Substitutions in an antibody Fv directed at ribosomal protein uS8

The surface covered by this antibody Fv lay across several strands and their adjoining loops on uS8, a protein of the bacterial small ribosomal subunit, with helical residues also contributing. It was chemically mixed, presenting aliphatic and aromatic side chains, charged groups and exposed backbone.

The target sequence: MMTDPISDMLARIRNAALARHDRAEMPHSHVKQHIAAVLKAEGFLDDVRVSEGEGRKTLTLVMRYGRDRASAIDGVRRISAPGRRVYVRFDRIPRVRSGMGISILSTSRGVMTDRQAREQRVGGELLCEVW

The starting heavy and light chains: VH: QVQLVQSGAEVKKPGASVKVSCKGSGYKFEFHGIHWVRQAPGQRLEWIGEINPLFEDPYYNQKFKGRVTLTVDISASTAYMELSSLRSEDTAVYYCARIKPPGYDDEDEDVWGQGTLVTVSS VL: DVVMTQSPLSLPVTPGEPASISCRSSQSLLDSNGNTELNWYLQKPGQSPQLLIYGASNRASGVPDRFSGSGSGTDFTLKISRVEAEDVGVYYCMQLIQGPHTFGQGTKVEIK

Structure prediction before any mutation:
């Protein structure tokens, strides 16, 4: 039983990046799959895969590294958490690393980046930051 | 058109359990939290708890801890509230609601189910 | 728990006259992001609650402009500039600053 699955996901990403692993694996969930899709679309991951074996679904993130073997993901941070949710209006969404990173929000129109939320003029729950 | 449609009225004996369903339509069910609120005859509205379908992480009013279970079925766009160890004091109309989250400034508005009367009598 | 206190609890009105309902919270409803976590609802006889005002002062979609909300911190007011017959029912304030979320006692508005 896991008290914050998103924190667990972010920790596995951080650990995989530090260890320079090809992949990060975790138990599948709908919210994790949505976050991973955003990370792939924004260029932080090479691929996102869902597999099923022995009645369990696994989410696999294919890590992206640059020419010097530096991870495309420099850092991650959990923002909204169980017990202390963080909601923001679209016009109050903070910028990450002066625009060099992204934040990921859960909104009424889906899980999306801070830029997408501003463009669509929707607020939501500020899930995490990635840079 | 956004709707929440609840299951029909129930009559229960003390000590039994009841499970009320709440089916959402006309919106992306998984991206909106569902709240449960009850109203005993002649009383104010009383919040029971909430569940966010995307996270499946219920949060309960401590008054009901141990007796209430909130679940969702995303594929059926349905939320459930189960209340166990019923007492006569639990006689109330039970509502599910999609309540506008703090900080939202878009077109989303509250949607409330029609209510489900649960009567607990000996 | 945050205690929500409404006054008056009963409000007989004459159609065409203004009405005012007060709601007070036991703690500030201003969150760290600048949102005021206070909603107003109307429950018409035999109906589910319907949202009138969110964030203390913002009218929900489709709500007539005769309804207005104001206030900050712990003191909030709902005003109806000219009461119409369709406005009868019980009005509730609700805080969303922290769980368990709580409602005021309700204010029953009825025609004299």
């Amino acid at each position: 039983m896991m008290t914050d699955p998103i924190s667990d996901m972010l920790a596995r990403i951080r650990n995989a990046a530090l260890a320079r692993h090809d992949r990060a694996e975790m138990p599948h969930s709908h919210v994790k799959q949505h976050i991973a899709a955003v990370l792939k679309a924004e260029g932080f991951l090479d691929d996102v895969r869902v597999s099923e074996g022995e009645g369990r679904k696994t989410l696999t993130l294919v890590m992206r590294y640059g020419r010097d073997r530096a991870s495309a993901i420099d850092g991650v941070r959990r923002i909204s958490a169980p017990g202390r949710r963080v909601y923001v209006r679209f016009d109050r969404i903070p910028r990450v690393r002066s625009g060099m990173g992204i934040s990921i929000l859960s909104t009424s129109r889906g899980v999306m980046t801070d830029r997408q939320a501003r463009e669509q003029r929707v607020g939501g729950e500020l899930l995490c930051e990635v840079w | 058109q956004v709707q929440l449609v609840q299951s029909g009225a129930e009559v229960k004996k003390p000590g039994a359990s009841v499970k009320v369903s709440c089916k959402g339509s006309g919106y992306k069910f998984e991206f909106h939290g569902i709240h449960w609120v009850r109203q005993a005859p002649g009383q104010r509205l009383e919040w029971i708890g909430e569940i966010n379908p995307l996270f499946e992480d219920p949060y309960y009013n401590q008054k009901f801890k141990g007796r209430v279970t909130l679940t969702v079925d995303i594929s059926a766009s349905t939320a459930y509230m189960e209340l166990s160890s019923l007492r006569s004091e639990d006689t109330a109309v039970y509502y599910c609601a999609r309540i506008k989250p703090p900080g939202y400034d878009d077109e989303d508005e509250d949607v409330w189910g029609q209510g489900t009367l649960v009567t607990v009598s000996s | 728990d945050v205690v929500m206190t409404q006054s008056p609890l009963s409000l007989p009105v004459t159609p065409g006259e203004p009405a005012s309902i007060s709601c007070r919270s036991s703690q500030s409803l201003l969150d760290s992001n600048g949102n005021t976590e206070l909603n107003w609802y109307l429950q018409k006889p035999g109906q589910s609650p319907q949202l009138l005002i969110y964030g203390a002062s913002n009218r929900a979609s489709g709500v007539p402009d005769r309804f207005s909300g104001s206030g900050s911190g712990t003191d909030f007011t709902l005003k109806i500039s000219r009461v119409e017959a369709e406005d009868v029912g019980v009005y509730y304030c609700m805080q969303l600053i922290q769980g368990p979320h709580t409602f005021g006692q309700g204010t029953k508005v009825e025609i004299k």

Residues are numbered sequentially along each chain, not by an antibody scheme. Nothing here was measured: all structures were computed, and each change in binding reflects how a prediction rated the variant's interface.

In the starting model, CDR-H1 and CDR-H2 lay against the target's helical His30, Val31 and His34 and reached across to its Ser108, Glu125 and Arg85. CDR-H3 covered target Tyr87, Arg89, Gly123 and Gly124, while CDR-L1 met the backbone of Tyr87. Each step was made on the best design so far, called the template, and compared with it.

Step 1 combined heavy-chain L54K and Y104F with light-chain N33S. Leu54 had rested against target His30 and Val31, Tyr104 had lain over target Gly123 and Gly124, and Asn33 had hydrogen-bonded to the backbone of target Tyr87. Against the target, the variant was predicted to perform worse than the template. It could not be placed reliably, so there were no new contacts to read. A charge at a nonpolar contact, a missing hydroxyl or a shortened polar side chain could each have been responsible.

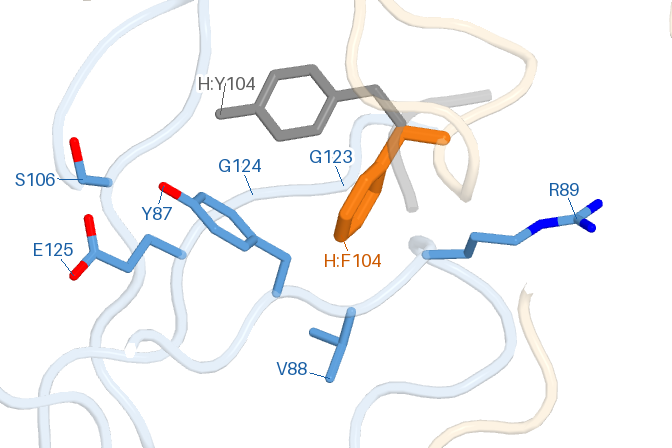
Heavy-chain Y104F, overlaid on the template's pose near target Tyr87, Gly123 and Gly124, with the old side chain gray, the new one orange and target residues blue. Here and below, any dashes link polar atoms that lie close in one sampled model; only those that persist from model to model count as bonds in the text.

Step 2 paired heavy-chain L54K with F31Y and P101L on the same chain. Alongside the helical contacts of Leu54, Phe31 had nestled against target His34, Ser108 and Gly110, and Pro101 against target Tyr87. In terms of predicted binding, the variant was impaired. Its position on the target was again uncertain. L54K was common to both steps, which cast suspicion on it without isolating its effect.

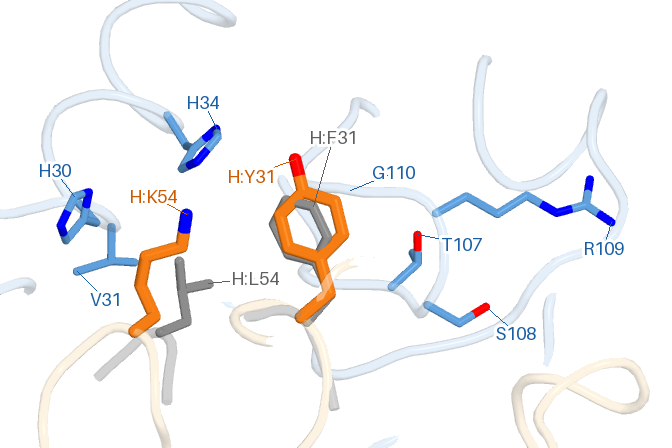
Heavy-chain F31Y and L54K, overlaid on the template's pose beside target His30, Val31, His34 and Ser108.

In step 3 the binder was changed by heavy-chain F31R alone, replacing the ring that sat between target His34 and the Ser108 loop. What followed for modelled binding was impairment. No dependable arrangement of the complex emerged, but a flexible, charged side chain was plausibly a poor substitute for a flat nonpolar one, especially near target Arg109.

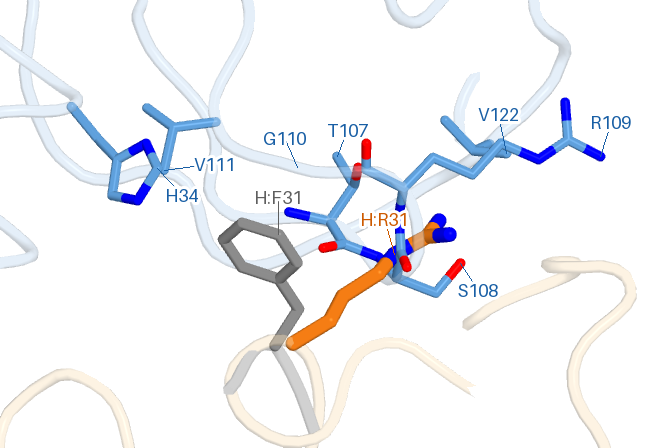
Heavy-chain F31R, overlaid on the template's pose near target His34, Ser108, Arg109 and Gly110.

Step 4 made heavy-chain F31Y by itself, keeping the ring that met target His34, Ser108 and Gly110 and adding a hydroxyl. By the prediction, this probably impaired binding. The variant's contacts could not be assigned with confidence. The site may have lacked room for the hydroxyl, or a partner to repay its loss of water.

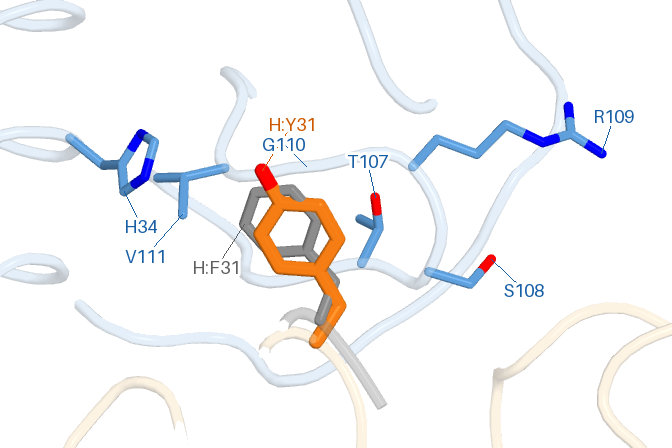
Heavy-chain F31Y with target His34, Ser108 and Gly110.

Step 5, heavy-chain F31L, put a smaller aliphatic group in place of the same ring. When binding to the target was computed, the result was a loss relative to the template. This complex was also poorly defined, but hydrophobicity alone did not appear to be enough. Taken together, arginine, tyrosine and leucine suggested that the site preferred a side chain both flat and wholly nonpolar. The starting design remained the template.

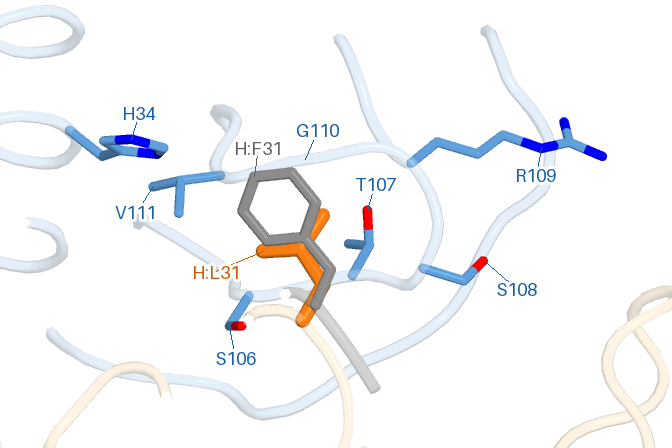
Heavy-chain F31L with target His34 and the stretch from Ser106 to Val111.

Step 6 introduced heavy-chain N52K and D106E. Asn52 had only grazed target Glu125, and Asp106 had hydrogen-bonded to target Ser108. Against the target, the variant was predicted to perform far better than the template, and both substitutions were carried forward. Lys52 formed a salt bridge with Glu125, hydrogen-bonded to target Tyr87 and lay along target Arg85, despite their like charges. Glu106 held no lasting contact, while heavy-chain Leu54 picked up target His34. The lysine's reach to Glu125 seemed the likeliest explanation, although the two substitutions were not separated.

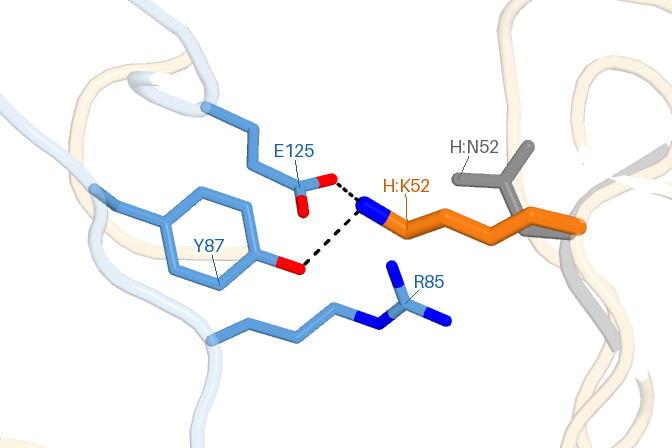
Heavy-chain N52K with target Arg85, Tyr87 and Glu125.

Step 7, heavy-chain K52D, shortened the side chain that had engaged target Arg85, Tyr87 and Glu125, and reversed its charge. Binding, as modelled, was severely impaired, and Lys52 stayed. The variant had no trustworthy placement, but an aspartate could not have kept the bridge to Glu125 and may have been repelled by it. That fitted a preference for length and positive charge, which the original asparagine had also lacked.

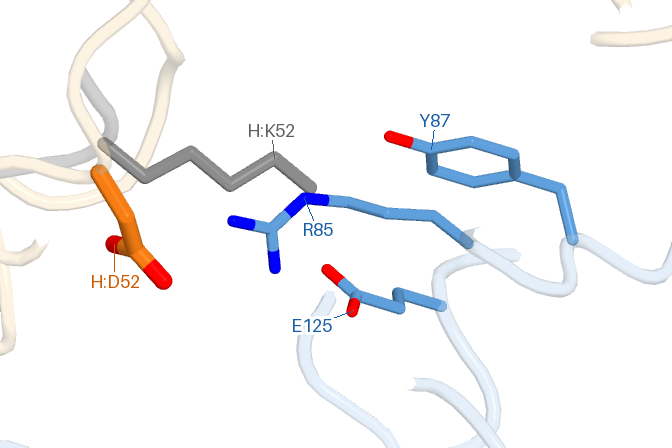
Heavy-chain K52D, overlaid on the template's pose beside target Arg85, Tyr87 and Glu125.

In step 8 the binder was changed by heavy-chain G103H. In the template, this CDR-H3 glycine made a main-chain hydrogen bond with the backbone of target Gly123. The predicted consequence was weaker binding, so the glycine was retained. His103 leaned on target Tyr87 instead of making that bond, and neighbouring heavy-chain Tyr104 lost its contact with target Ser108. Glycine's small size and conformational freedom probably let the two backbones approach closely.

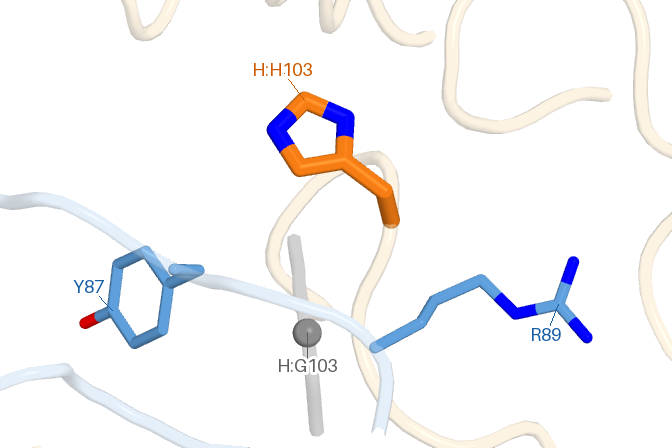
Heavy-chain G103H with target Tyr87 and Arg89, the template overlaid on the variant's pose.

Step 9 was light-chain G99Y, at a CDR-L3 position that had just brushed target Gly83. The substitution probably improved binding, according to the computation, and the variant became the template. Tyr99 made no consistent contact with the target, so the contacts did not explain the gain.

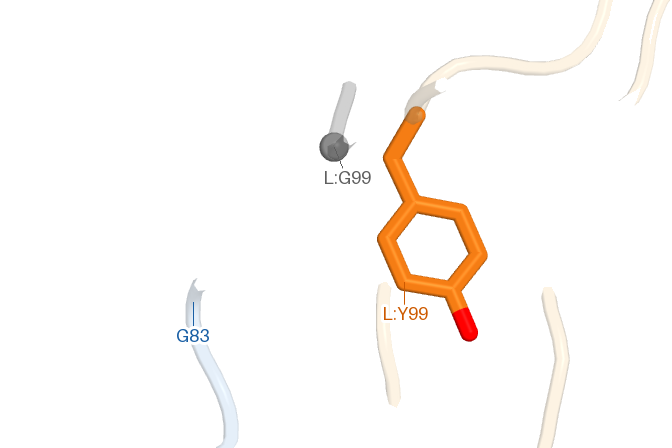
Light-chain G99Y near target Gly83.

Step 10 combined heavy-chain Y104G with light-chain E37Y. Tyr104 was by then bedded against target Tyr87, Thr107, Ser108 and Gly124, whereas Glu37 had no stable partner on the target. The result for predicted binding was a large loss relative to the template, and neither substitution was kept. Gly104 merely skimmed target Arg89, and heavy-chain Asp108 lost its hydrogen bond to Ser108. New hydrogen bonds did form, from Tyr37 to the backbone of Tyr87 and from heavy-chain Glu56 and Asp105 to target His30 and the Gly123 backbone, respectively. They apparently could not replace the ring's packing, though this step alone could not apportion the loss.

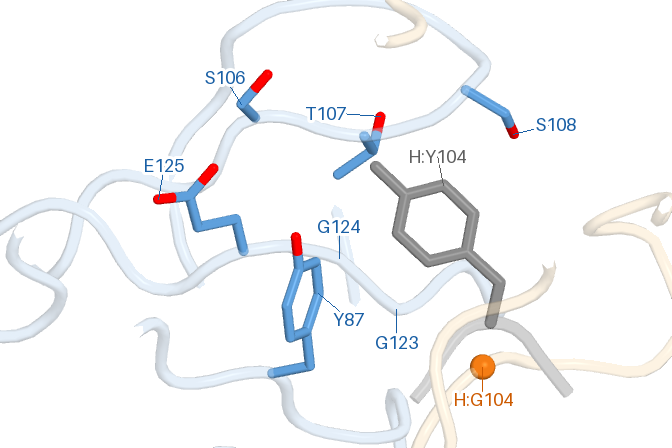
Heavy-chain Y104G with target Tyr87, Thr107, Ser108 and Gly124.

Step 11 brought together heavy-chain G33I and D57V and the light-chain reversion Y99G. Neither Gly33 nor Tyr99 had steadily engaged the target, and Asp57 was only in glancing contact with target Pro82 and Arg85. Against the target, the variant was predicted to perform better than the template, which it replaced. Ile33 pressed against Arg85, Val57 met target Thr3 and Pro5, and the restored Gly99 made a backbone hydrogen bond with target Gly83.

The surrounding heavy-chain contacts shifted too. Glu50 gained a salt bridge to target Arg85, Lys52 eased away from that arginine's charge and switched its hydrogen bond from target Tyr87 to Ser106, and Leu54 exchanged target His30 for Val111. Added nonpolar packing and a better charge balance may both have helped, but no single substitution could be credited.

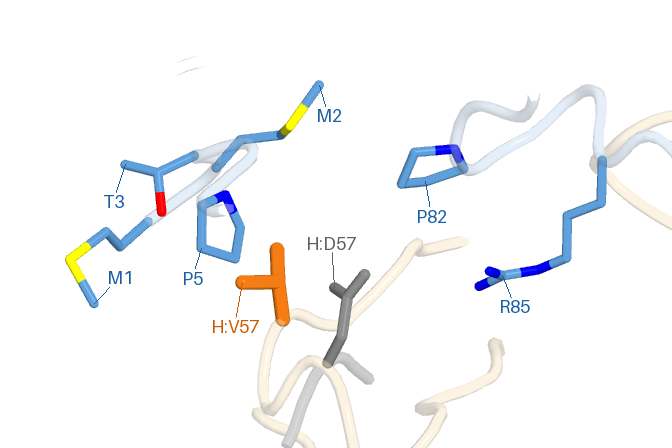
Heavy-chain D57V with target Thr3, Pro5, Pro82 and Arg85.

Step 12 made light-chain E37Y alone, where the glutamate still had no regular contact with the target. Binding-wise, the variant was predicted to be essentially unchanged, and the template stood. Tyr37 and heavy-chain Tyr104 both settled against target Tyr87. However, heavy-chain Glu30 and Phe31 lost hold of target His34, and heavy-chain Leu54 lost a backbone hydrogen bond to target Val31. Gains on the strand may have been offset by losses on the helix.

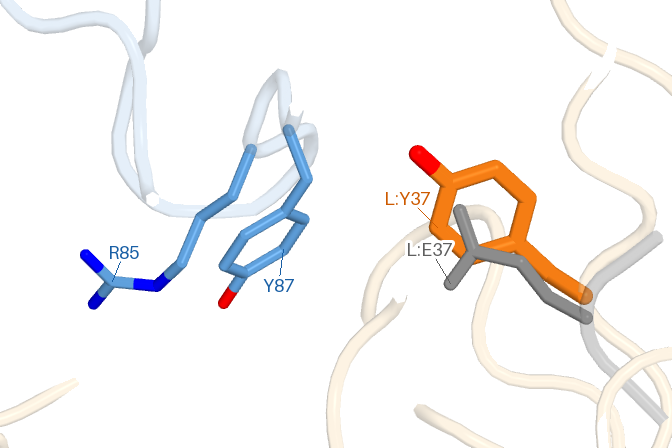
Light-chain E37Y with target Arg85 and Tyr87.

In step 13 the binder was changed by heavy-chain Y104G alone, removing the ring that covered target Thr107, Ser108 and Gly124. What followed was impairment of predicted binding, and the tyrosine stayed. Gly104 scarcely reached target Arg89. Its acidic heavy-chain neighbours found new partners on the target, Asp105 at the Gly123 backbone, Glu106 at Arg89 and Glu107 at Ser108, while contacts with target His30, His34 and Val111 were lost. As in step 10, fresh polar contacts seemed unable to stand in for a broad ring lying on this surface.

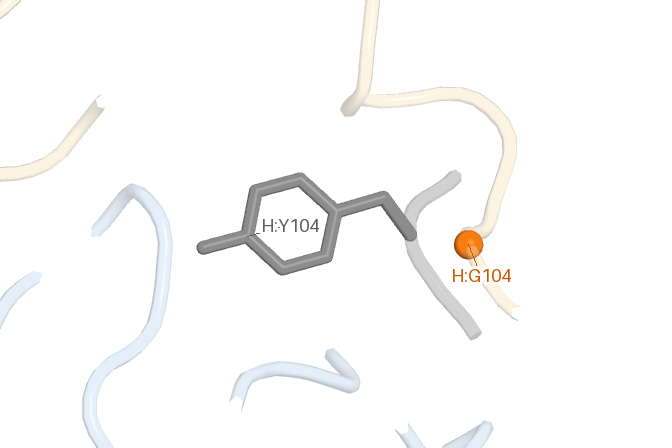
Heavy-chain Y104G, with the template overlaid on the variant's pose and no target residue near enough to be drawn.

Step 14 was heavy-chain F55D. Phe55 had lain against target Ile6, Val31, Glu125 and Leu127, a largely hydrophobic patch. When binding was computed, the result was a gain over the template, and the substitution was kept. Asp55 still touched Val31 and formed a salt bridge with target Arg85. Heavy-chain Lys52 returned to that arginine's side, and heavy-chain Val57 took over target Pro82 from heavy-chain Tyr59, while heavy-chain Glu56 lost its bond to target His30. The carboxylate may have made the closeness of Lys52 and Arg85 easier to tolerate, outweighing the lost hydrophobic contact.

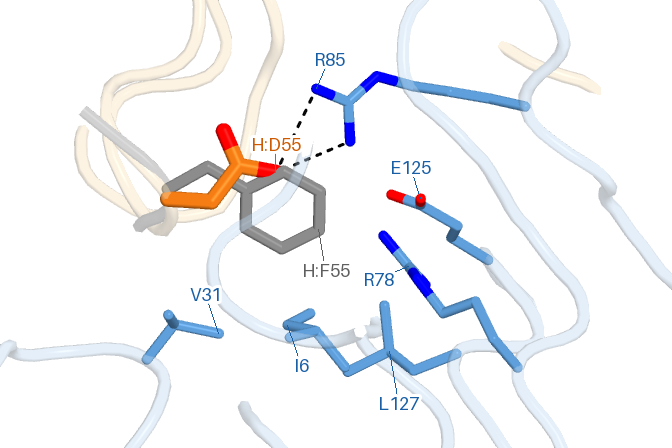
Heavy-chain F55D with target Ile6, Val31, Arg85, Glu125 and Leu127.

This variant was the best overall, with a confidently modelled interface and far better predicted binding than the start. It carried heavy-chain G33I, N52K, F55D, D57V and D106E, and its light chain ended as it began.

Its sequences: VH: QVQLVQSGAEVKKPGASVKVSCKGSGYKFEFHIIHWVRQAPGQRLEWIGEIKPLDEVPYYNQKFKGRVTLTVDISASTAYMELSSLRSEDTAVYYCARIKPPGYDEEDEDVWGQGTLVTVSS VL: DVVMTQSPLSLPVTPGEPASISCRSSQSLLDSNGNTELNWYLQKPGQSPQLLIYGASNRASGVPDRFSGSGSGTDFTLKISRVEAEDVGVYYCMQLIQGPHTFGQGTKVEIK

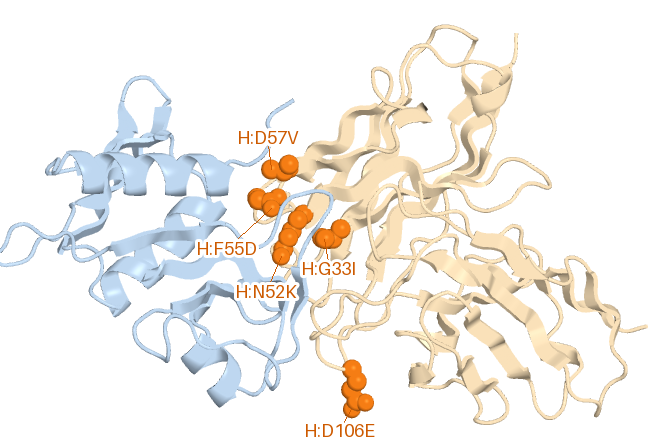
The whole final complex, with the target pale blue, the binder pale orange and the side chains that differ from the start as orange spheres.

What the predictions favored most clearly was matching the target's neighbouring charges, Glu125 and Arg85, with a long positive side chain at heavy-chain position 52 and an aspartate at 55. They also favored aromatic rings around the target's Ser108 loop, heavy-chain Phe31 toward His34 and Tyr104 toward Gly124, with glycine at heavy-chain 103 allowing backbone to meet backbone. Branched nonpolar residues at heavy-chain 33 and 57 suited target Arg85 and the Pro5 and Pro82 patch, though that evidence came from a combined step. Heavy-chain Leu54 and Pro101 and light-chain Asn33 also held contacts in the best design, but were never varied singly.

The substitutions to avoid, on these predictions, were an aspartate at heavy-chain 52, a charged, hydroxylated or aliphatic replacement for Phe31, a bulky residue at 103 and removal of the ring at 104. Hydrophobic bulk was not favored everywhere: at heavy-chain 55, a short acidic side chain paired with the target's arginine was predicted to serve better than a well-packed ring.